The target was the transcription negative regulator ChrR from unclassified Candidatus Rokubacteria.

Target sequence: MTTPRSLFVDVASRPWQERRPGIHWKVLWEEGDRRAVLMRYAPGASIPRHRHLGDEQIFVLEGSVTDDTGTCTRGNYARRPPGCVHSVVSHDGALVLALMTGGTEPVETVAHGARDG

Starting nanobody, numbered sequentially along the chain: QVQLVESGGGLVQTGGSLRLSCAASGRTDFISGQGWFRQAPGKEREFVSSIRWWSGKTFYANSVKGRFTISRDNAKNTVYLQMNSLKAEDTAVYYCAAGYRYTDYIRGASSYDYWGQGTQVTVSS

Backbone model:
């Protein structure tokens, strides 16, 4: 018989893993399609245009992250609902806690949304 | 677009070993998981093993537990399948797969968005 208990994580003891240029992360916990990730952005680091397949909630611990609709700074929160499409940049760097479900898929950048003739 | 290229298949005696490689290229920075499937003649494609990119957590079909090991080299963007103690029933075409979906069920082929061309593994007695 297993009783649910608190999970305590020693974040400092876990190594950083680079996924893309200038962006490192640590997985704090993972269960099913859900995870919590600590993300570090180097100044100028970006995530190309993508669609969220599930929910993402972020809390900015240091610095800031920016998409085309706004900037989330230290001490503040942002939510990316399922279907959200954006790209993200951190011009001065950031440390971000992200709570995520599902994944993200790349969205190809097209020159224009119009049909060619 | 993600391209997956398998290598390392071949002919091997029962009890022998092979190491398969799956090199990924293209837009790999959105991949959530990678896996190996296999298909023997006259059979449906079946799950062999998978690894979650974010956590490194691994999963295995019961038929290969203890004999096969999946691993990942982040610097080379390559996933490996070390196959030891090979048996005749391991004979199949082995396919590498990768996907964006972060799901609690990773054994289904429909959970993967990209597939390699396959590499033949033949185990003879």
């Amino acid at each position: 018989m297993t009783t649910p208990r608190s999970l305590f994580v020693d974040v400092a003891s876990r190594p950083w893993q680079e996924r893309r240029p200038g962006i490192h992360w640590k997985v704090l916990w993972e269960e099913g399609d859900r995870r919590a990730v600590l993300m570090r952005y180097a100044p100028g680091a970006s995530i190309p245009r993508h669609r969220h397949l599930g929910d993402e909630q972020i809390f900015v611990l240091e610095g800031s992250v920016t998409d085309d609709t706004g900037t989330c700074t230290r001490g503040n929160y942002a939510r990316r609902p399922p279907g959200c499409v954006h790209s993200v940049v951190s011009h001065d760097g950031a440390l971000v806690l992200a709570l995520m479900t599902g994944g993200t898929e790349p969205v190809e950048t097209v020159a224009h949304g119009a049909r060619d003739g | 677009q993600v391209q997956l290229v398998e290598s390392g298949g071949g002919l091997v005696q029962t009890g022998g070993s092979l190491r398969l490689s799956c090199a990924a290229s293209g837009r790999t920075d959105f991949i959530s998981g990678q896996g190996w499937f296999r298909q023997a003649p006259g059979k449906e494609r079946e799950f062999v093993s998978s690894i979650r990119w974010w956590s490194g957590k691994t999963f295995y079909a019961n038929s290969v537990k203890g004999r096969f090991t999946i691993s990942r080299d982040n610097a080379k963007n390559t996933v490996y399948l070390q196959m030891n103690s090979l048996k005749a029933e391991d004979t199949a075409v082995y396919y590498c797969a990768a996907g964006y979906r972060y799901t609690d069920y990773i054994r289904g082929a429909s959970s993967y968005d990209y597939w390699g061309q396959g590499t033949q593994v033949t185990v003879s007695s």

All structures and binding effects described here were predicted by computation, and none was measured experimentally.

The first candidate combined Y102Q and T103P in the binder's CDR3, and computed binding went up. Binder Y102 had hydrogen-bonded to target E30 and rested against target E30, D33, R35 and G102. Glutamine kept the bond to E30 and the contact with D33, while adding a hydrogen bond to the backbone of target G32 and a main-chain bond with target G102. Binder position 103 stayed peripheral, grazing target D33 as threonine and G32 as proline. Elsewhere, binder F30 reached target E105, and binder W54 gained a backbone hydrogen bond to target W25. A flexible amide may have suited this polar patch, and proline may have steadied the loop, but their contributions could not be separated. Both were carried forward in what became the working design.

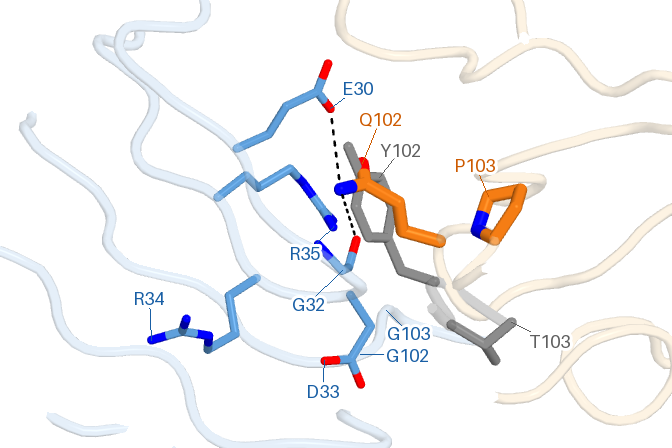
Y102Q and T103P near target E30, G32, D33, R35 and G102, with old side chains in gray, new ones in orange and target residues in blue. Only one of the repeated predictions is pictured each time, with dashes for its possible hydrogen bonds; only those that persist from model to model count as bonds in the text.

With Q102H, computed binding was essentially unchanged. Like glutamine, histidine hydrogen-bonded to target E30 and the backbone of G32. It lacked the main-chain bond with target G102, but lay against E30, R35 and G102 as well as D33. Binder R101 gained a main-chain bond with target G103, while binder F30 lost touch with target R20 and E105. The shared hydrogen bonds suggested that either polar side chain could serve here. The working design kept glutamine.

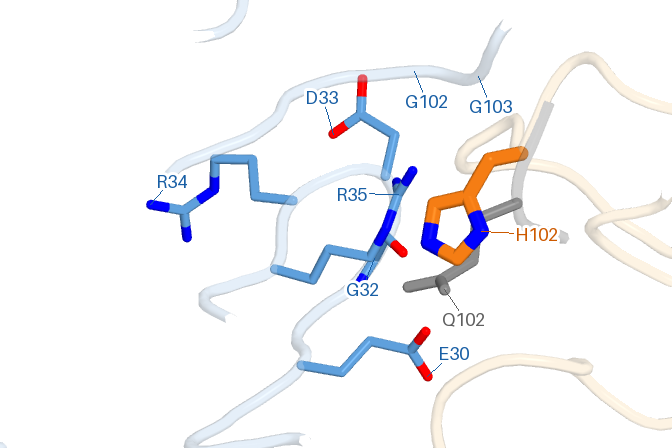
Q102H beside target E30, G32, D33, R35, G102 and G103.

The CDR3 pair Y100N and R107Y was expected to reduce affinity. The ring of binder Y100 had stretched along target T104, E105 and P106, whereas asparagine met only E105. Binder position 107 made no lasting contact with the target as either arginine or tyrosine. Lost aromatic coverage of the target strand was therefore the likelier cause, although an indirect effect of R107Y remained possible. Neither substitution was kept.

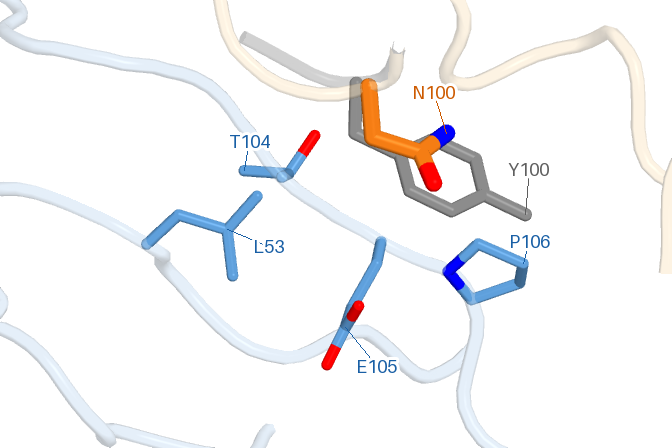
Y100N with target L53, T104, E105 and P106.

Next came F30V in CDR1, for which computed binding went up. Phenylalanine had touched target R20, I47, P48, H50, T104, E105 and P106, and valine retained only P106. Its neighbors, however, found new partners: binder R27 hydrogen-bonded to the backbone of target R49, and binder D29 left target R20 to settle against P48. In CDR2, binder R52 gained contact with target G32 but lost its salt bridge to target E30. The small, β-branched residue may have let the surrounding loop sit more favorably, which would explain how a side chain could touch less of the target yet improve the design. V30 joined Q102 and P103 in the working design.

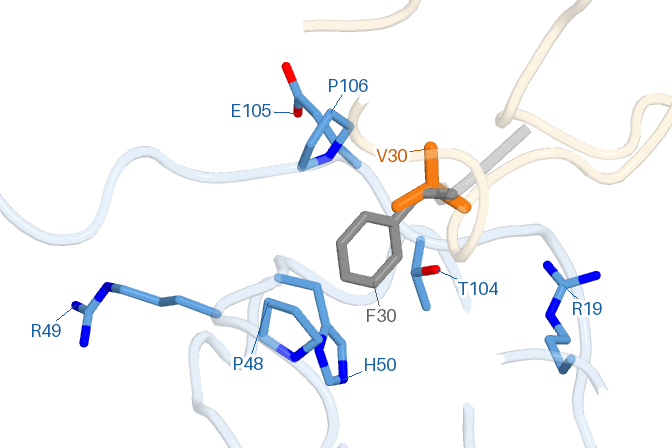
F30V among target R19, P48, R49, H50, T104, E105 and P106.

The CDR2 substitution W54E sent computed binding sharply down. Tryptophan had lain against target R19, W25, R35 and V37, a surface where an indole can meet both hydrophobic groups and the flat faces of arginines. The candidate could not be placed reliably on the target, so its contacts were unknown. Although glutamate might seem a natural partner for the arginines, its charge apparently could not replace the broad ring. W54 was retained.

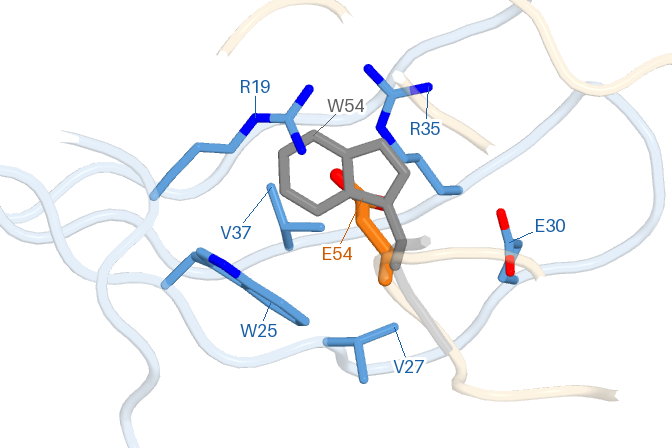
W54E, laid onto the working design's pose, near target R19, W25, R35 and V37.

A candidate carrying D29Y in CDR1 was expected to reduce affinity greatly. Binder D29 had made a backbone hydrogen bond to target R19 and leaned on target P48. With tyrosine, no dependable binding arrangement emerged. A short, acidic residue plausibly suited the neighborhood of target R19 and R20 better than a bulky, neutral one, and aspartate stayed.

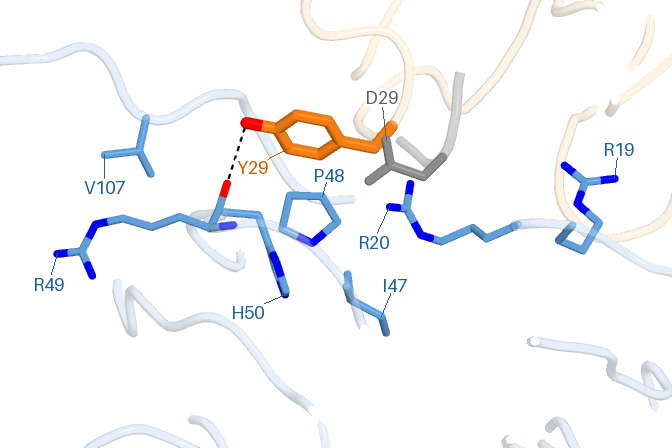
D29Y with target R19, R20, I47, P48, R49 and H50.

When V30I was combined with W54E, computed binding fell steeply. The contacts at stake were those of binder V30 with target P106 and of binder W54 with target R19, W25, R35 and V37, but the new complex was too uncertain to interpret. Since W54E alone had already caused a large predicted loss, this candidate revealed little about isoleucine at position 30. Both substitutions were set aside.

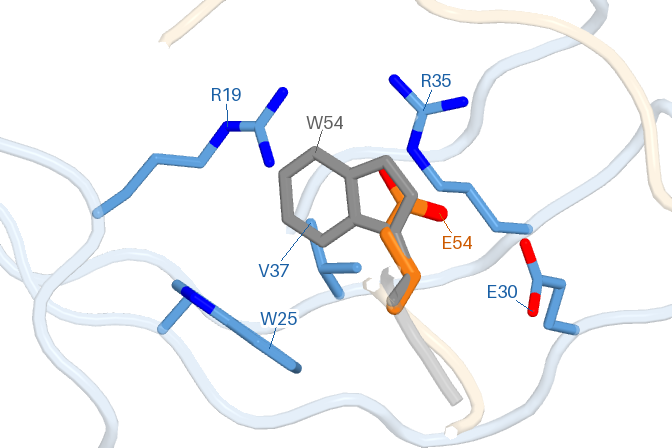
W54E, superimposed on the working design's pose, beside target R19, W25, E30, R35 and V37.

Pairing I31W in CDR1 with Y100S in CDR3 lowered computed binding by a wide margin. Binder I31 had provided a backbone hydrogen bond to target R19. In the working design, binder Y100 covered target L53, T104, E105 and P106, paired its main chain with T104 and hydrogen-bonded to E105. The candidate had no well-defined position on the target. Serine was probably too small to cover that surface, and tryptophan may have disturbed CDR1, but neither effect was isolated. The pair was dropped.

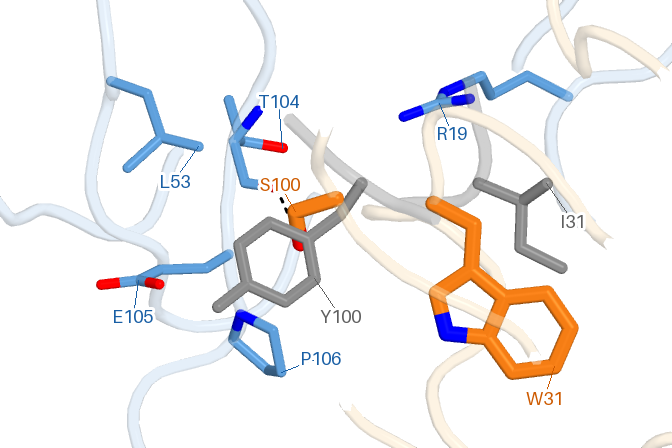
I31W and Y100S with target R19, L53, T104, E105 and P106.

W53Y in CDR2 and R101Q in CDR3 were together expected to reduce affinity substantially. Binder W53 had rested on target R19 and W25, while binder R101 had touched target L53 and formed a main-chain bond with target G103. No trustworthy model showed what replaced these interactions. A smaller aromatic ring, a shorter and uncharged residue at position 101, or both could have weakened the fit. The working design remained as it was.

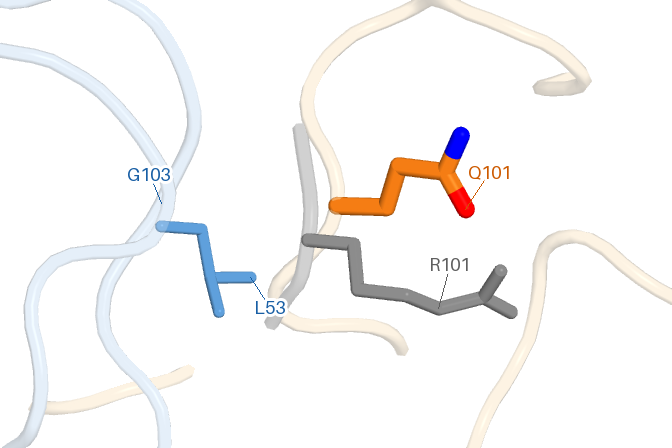
R101Q, laid onto the working design's pose, near target L53 and G103.

For the adjacent CDR1 substitutions R27Y and T28S, computed binding went down markedly. Binder R27 had lain against target P48 and P106 and hydrogen-bonded to the backbone of R49, whereas binder T28 had no persistent partner. The candidate's placement was unresolved. Tyrosine may have been unable to reproduce arginine's flexible reach to the target backbone, though T28S could also have altered the loop. Neither was adopted.

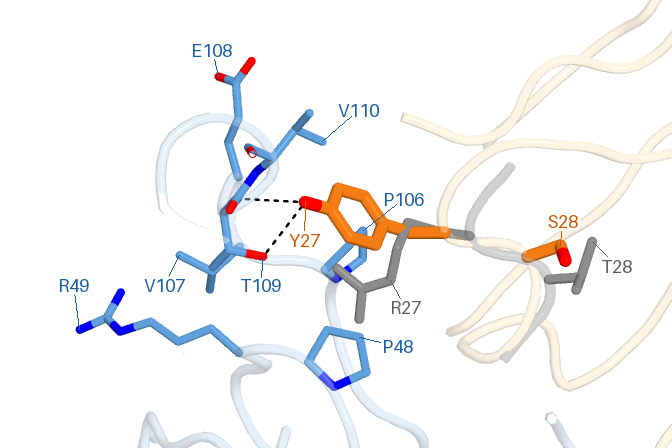
R27Y and T28S alongside target P48, R49 and P106 through V110.

The single substitution V30L brought a large drop in computed binding. Leucine touched target T104 and E105 in addition to valine's partner P106, and binder R52 recovered its salt bridge with target E30. However, binder D29 parted from target P48, binder Y100 parted from target L53, and binder S55 lost its backbone hydrogen bond to target E30. As with phenylalanine, wider contact at this position accompanied a poorer prediction than valine gave. Size alone did not explain so large a penalty, since leucine is smaller than phenylalanine, and the position of the branch may also have mattered. Valine was kept.

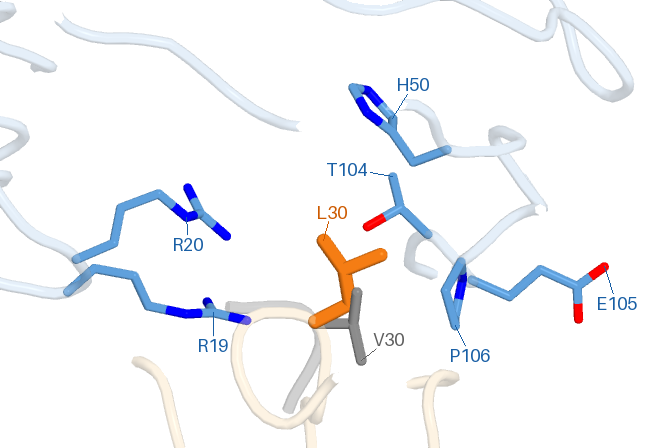
V30L among target R19, R20, H50, T104, E105 and P106.

On its own, Y100T was expected to reduce affinity strongly. Threonine preserved the main-chain bond with target T104 but gave up tyrosine's packing across L53, T104, E105 and P106, along with the hydrogen bond to E105. Binder R52 and S55 also lost interactions around target E30, and new contacts from binder V30 to target E105 and binder W54 to target M100 did not compensate. Backbone pairing thus appeared insufficient without the phenolic side chain, and Y100 remained.

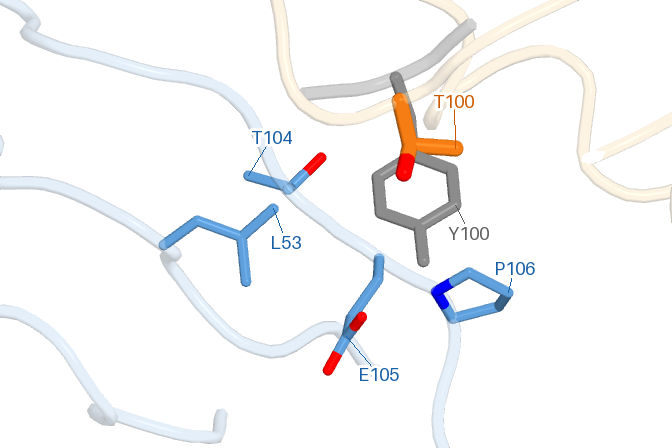
Y100T against target L53, T104, E105 and P106.

Computed binding went far down with D29Q. The modelled complex was too doubtful to show whether aspartate's backbone bond to target R19 or its contact with target P48 survived. Glutamine and the earlier tyrosine both removed a negative charge and lengthened the side chain, so either property could have been responsible. The working design kept D29.

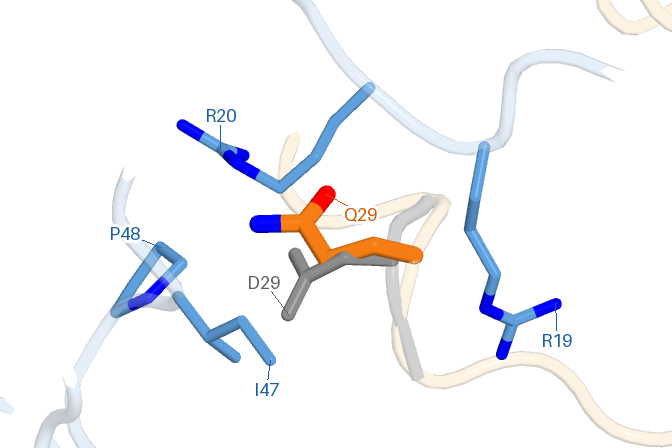
D29Q, overlaid on the working design's pose, with target R19, R20, I47 and P48.

The CDR1 candidate I31L showed a pronounced fall in computed binding. Isoleucine's backbone hydrogen bond to target R19 disappeared, and leucine found no stable contact of its own. Binder W53 also lost target W25, binder R52 lost its packing against target G32, and binder S55 lost its backbone bond to target E30, although the salt bridge from R52 to E30 returned. Because I31 had bonded through its backbone, its side chain probably acted indirectly, by supporting the shape of the binding loops. Isoleucine was retained.

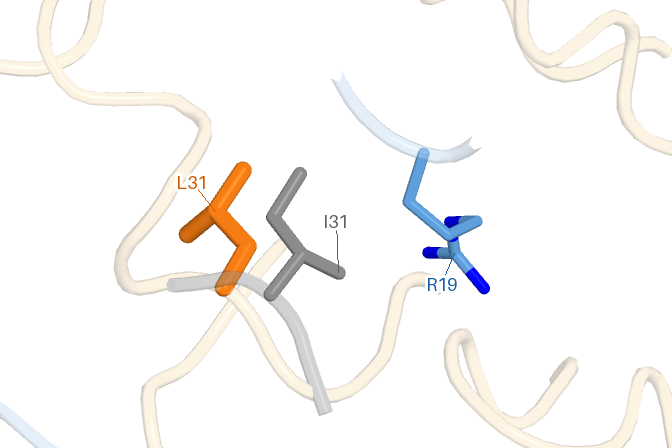
I31L next to target R19.

Y114W, at the end of CDR3, was expected to reduce affinity considerably. Tyrosine had only brushed target P106, and tryptophan made fuller contact with it, while binder W54 gained target M100. Against this, binder Y100 lost its main-chain bond with target T104, binder R52 its packing against target G32, and binder S55 its backbone bond to target E30. The larger ring may have improved its local fit by shifting more valuable parts of the interface. It was not carried forward.

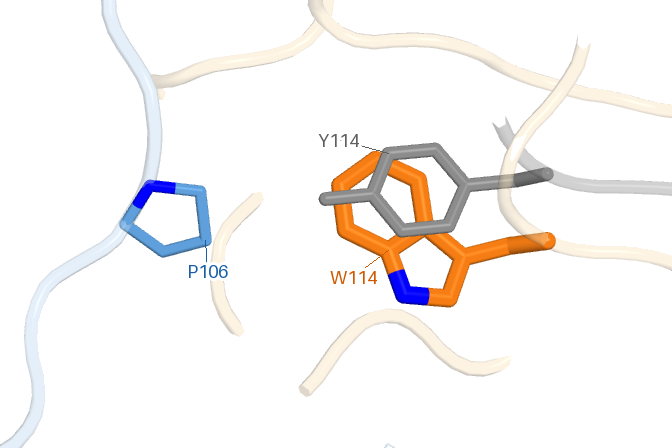
Y114W beside target P106.

With W54P, computed binding dropped heavily. No credible binding geometry was obtained, leaving the new contacts unknown. Like glutamate, proline lacked the broad ring that had covered target R19, W25, R35 and V37, and it may also have constrained the CDR2 backbone unfavorably. Tryptophan again stayed in place.

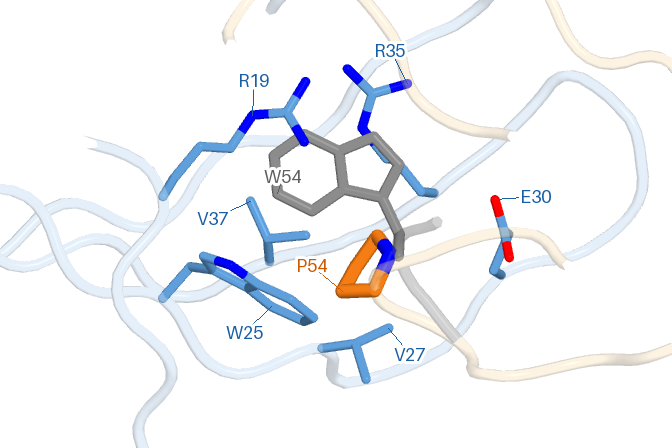
W54P, laid onto the working design's pose, near target R19, W25, V27, R35 and V37.

A candidate joining R27Q with Y100N was expected to reduce affinity severely. Binder R27 had engaged target P48, R49 and P106, and binder Y100 had engaged target L53 and the strand from T104 to P106. The altered binder could not be positioned with any certainty. The result agreed with the earlier losses on replacing Y100, but left the separate effect of R27Q unknown. Neither substitution was kept.

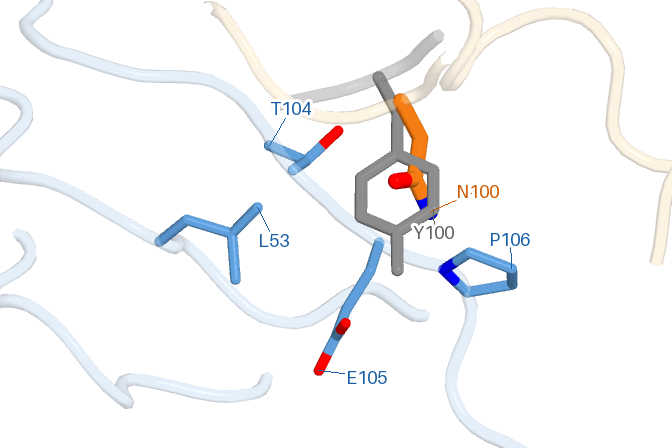
Y100N near target L53, T104, E105 and P106.

The best design overall carried F30V, Y102Q and T103P, which together were expected to enhance affinity greatly over the starting nanobody. Its interface was predicted with confidence.

Final sequence: QVQLVESGGGLVQTGGSLRLSCAASGRTDVISGQGWFRQAPGKEREFVSSIRWWSGKTFYANSVKGRFTISRDNAKNTVYLQMNSLKAEDTAVYYCAAGYRQPDYIRGASSYDYWGQGTQVTVSS

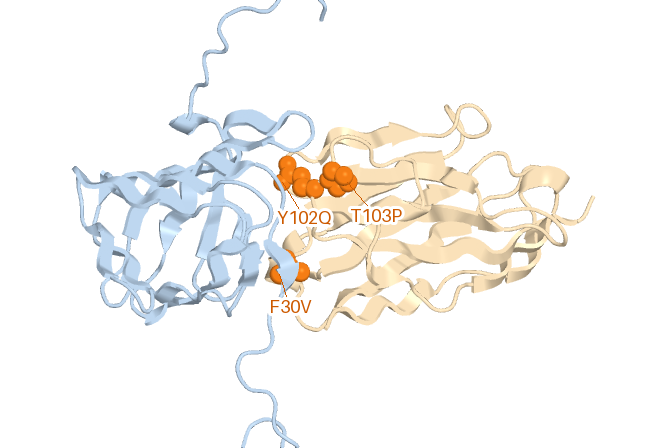
The whole final complex, with the target in pale blue, the binder in pale orange and the side chains changed by F30V, Y102Q and T103P as orange spheres.

The predictions favored a binder with large aromatic side chains on separate patches of ChrR. Binder W54, accompanied by W53, covered the surface around target R19 and W25, while binder Y100 lay across target L53 and T104 through P106, with binder R101 extending the backbone pairing. The polar region around target E30 and G32 suited hydrogen-bonding partners: binder R52, S55, and glutamine or histidine at position 102, both modelled with proline at 103. In CDR1, the preferred residues were a compact valine at 30, a short, acidic aspartate at 29 and isoleucine at 31, with R27 reaching the target backbone.

The predictions argued against removing the rings at binder positions 54 and 100, placing longer neutral residues at 29, exchanging the β-branched residues at 30 or 31 for leucine, and enlarging Y114 to tryptophan. They favored side chains that let the binder's loops fit the target together, even where a bulkier residue would have touched more of it.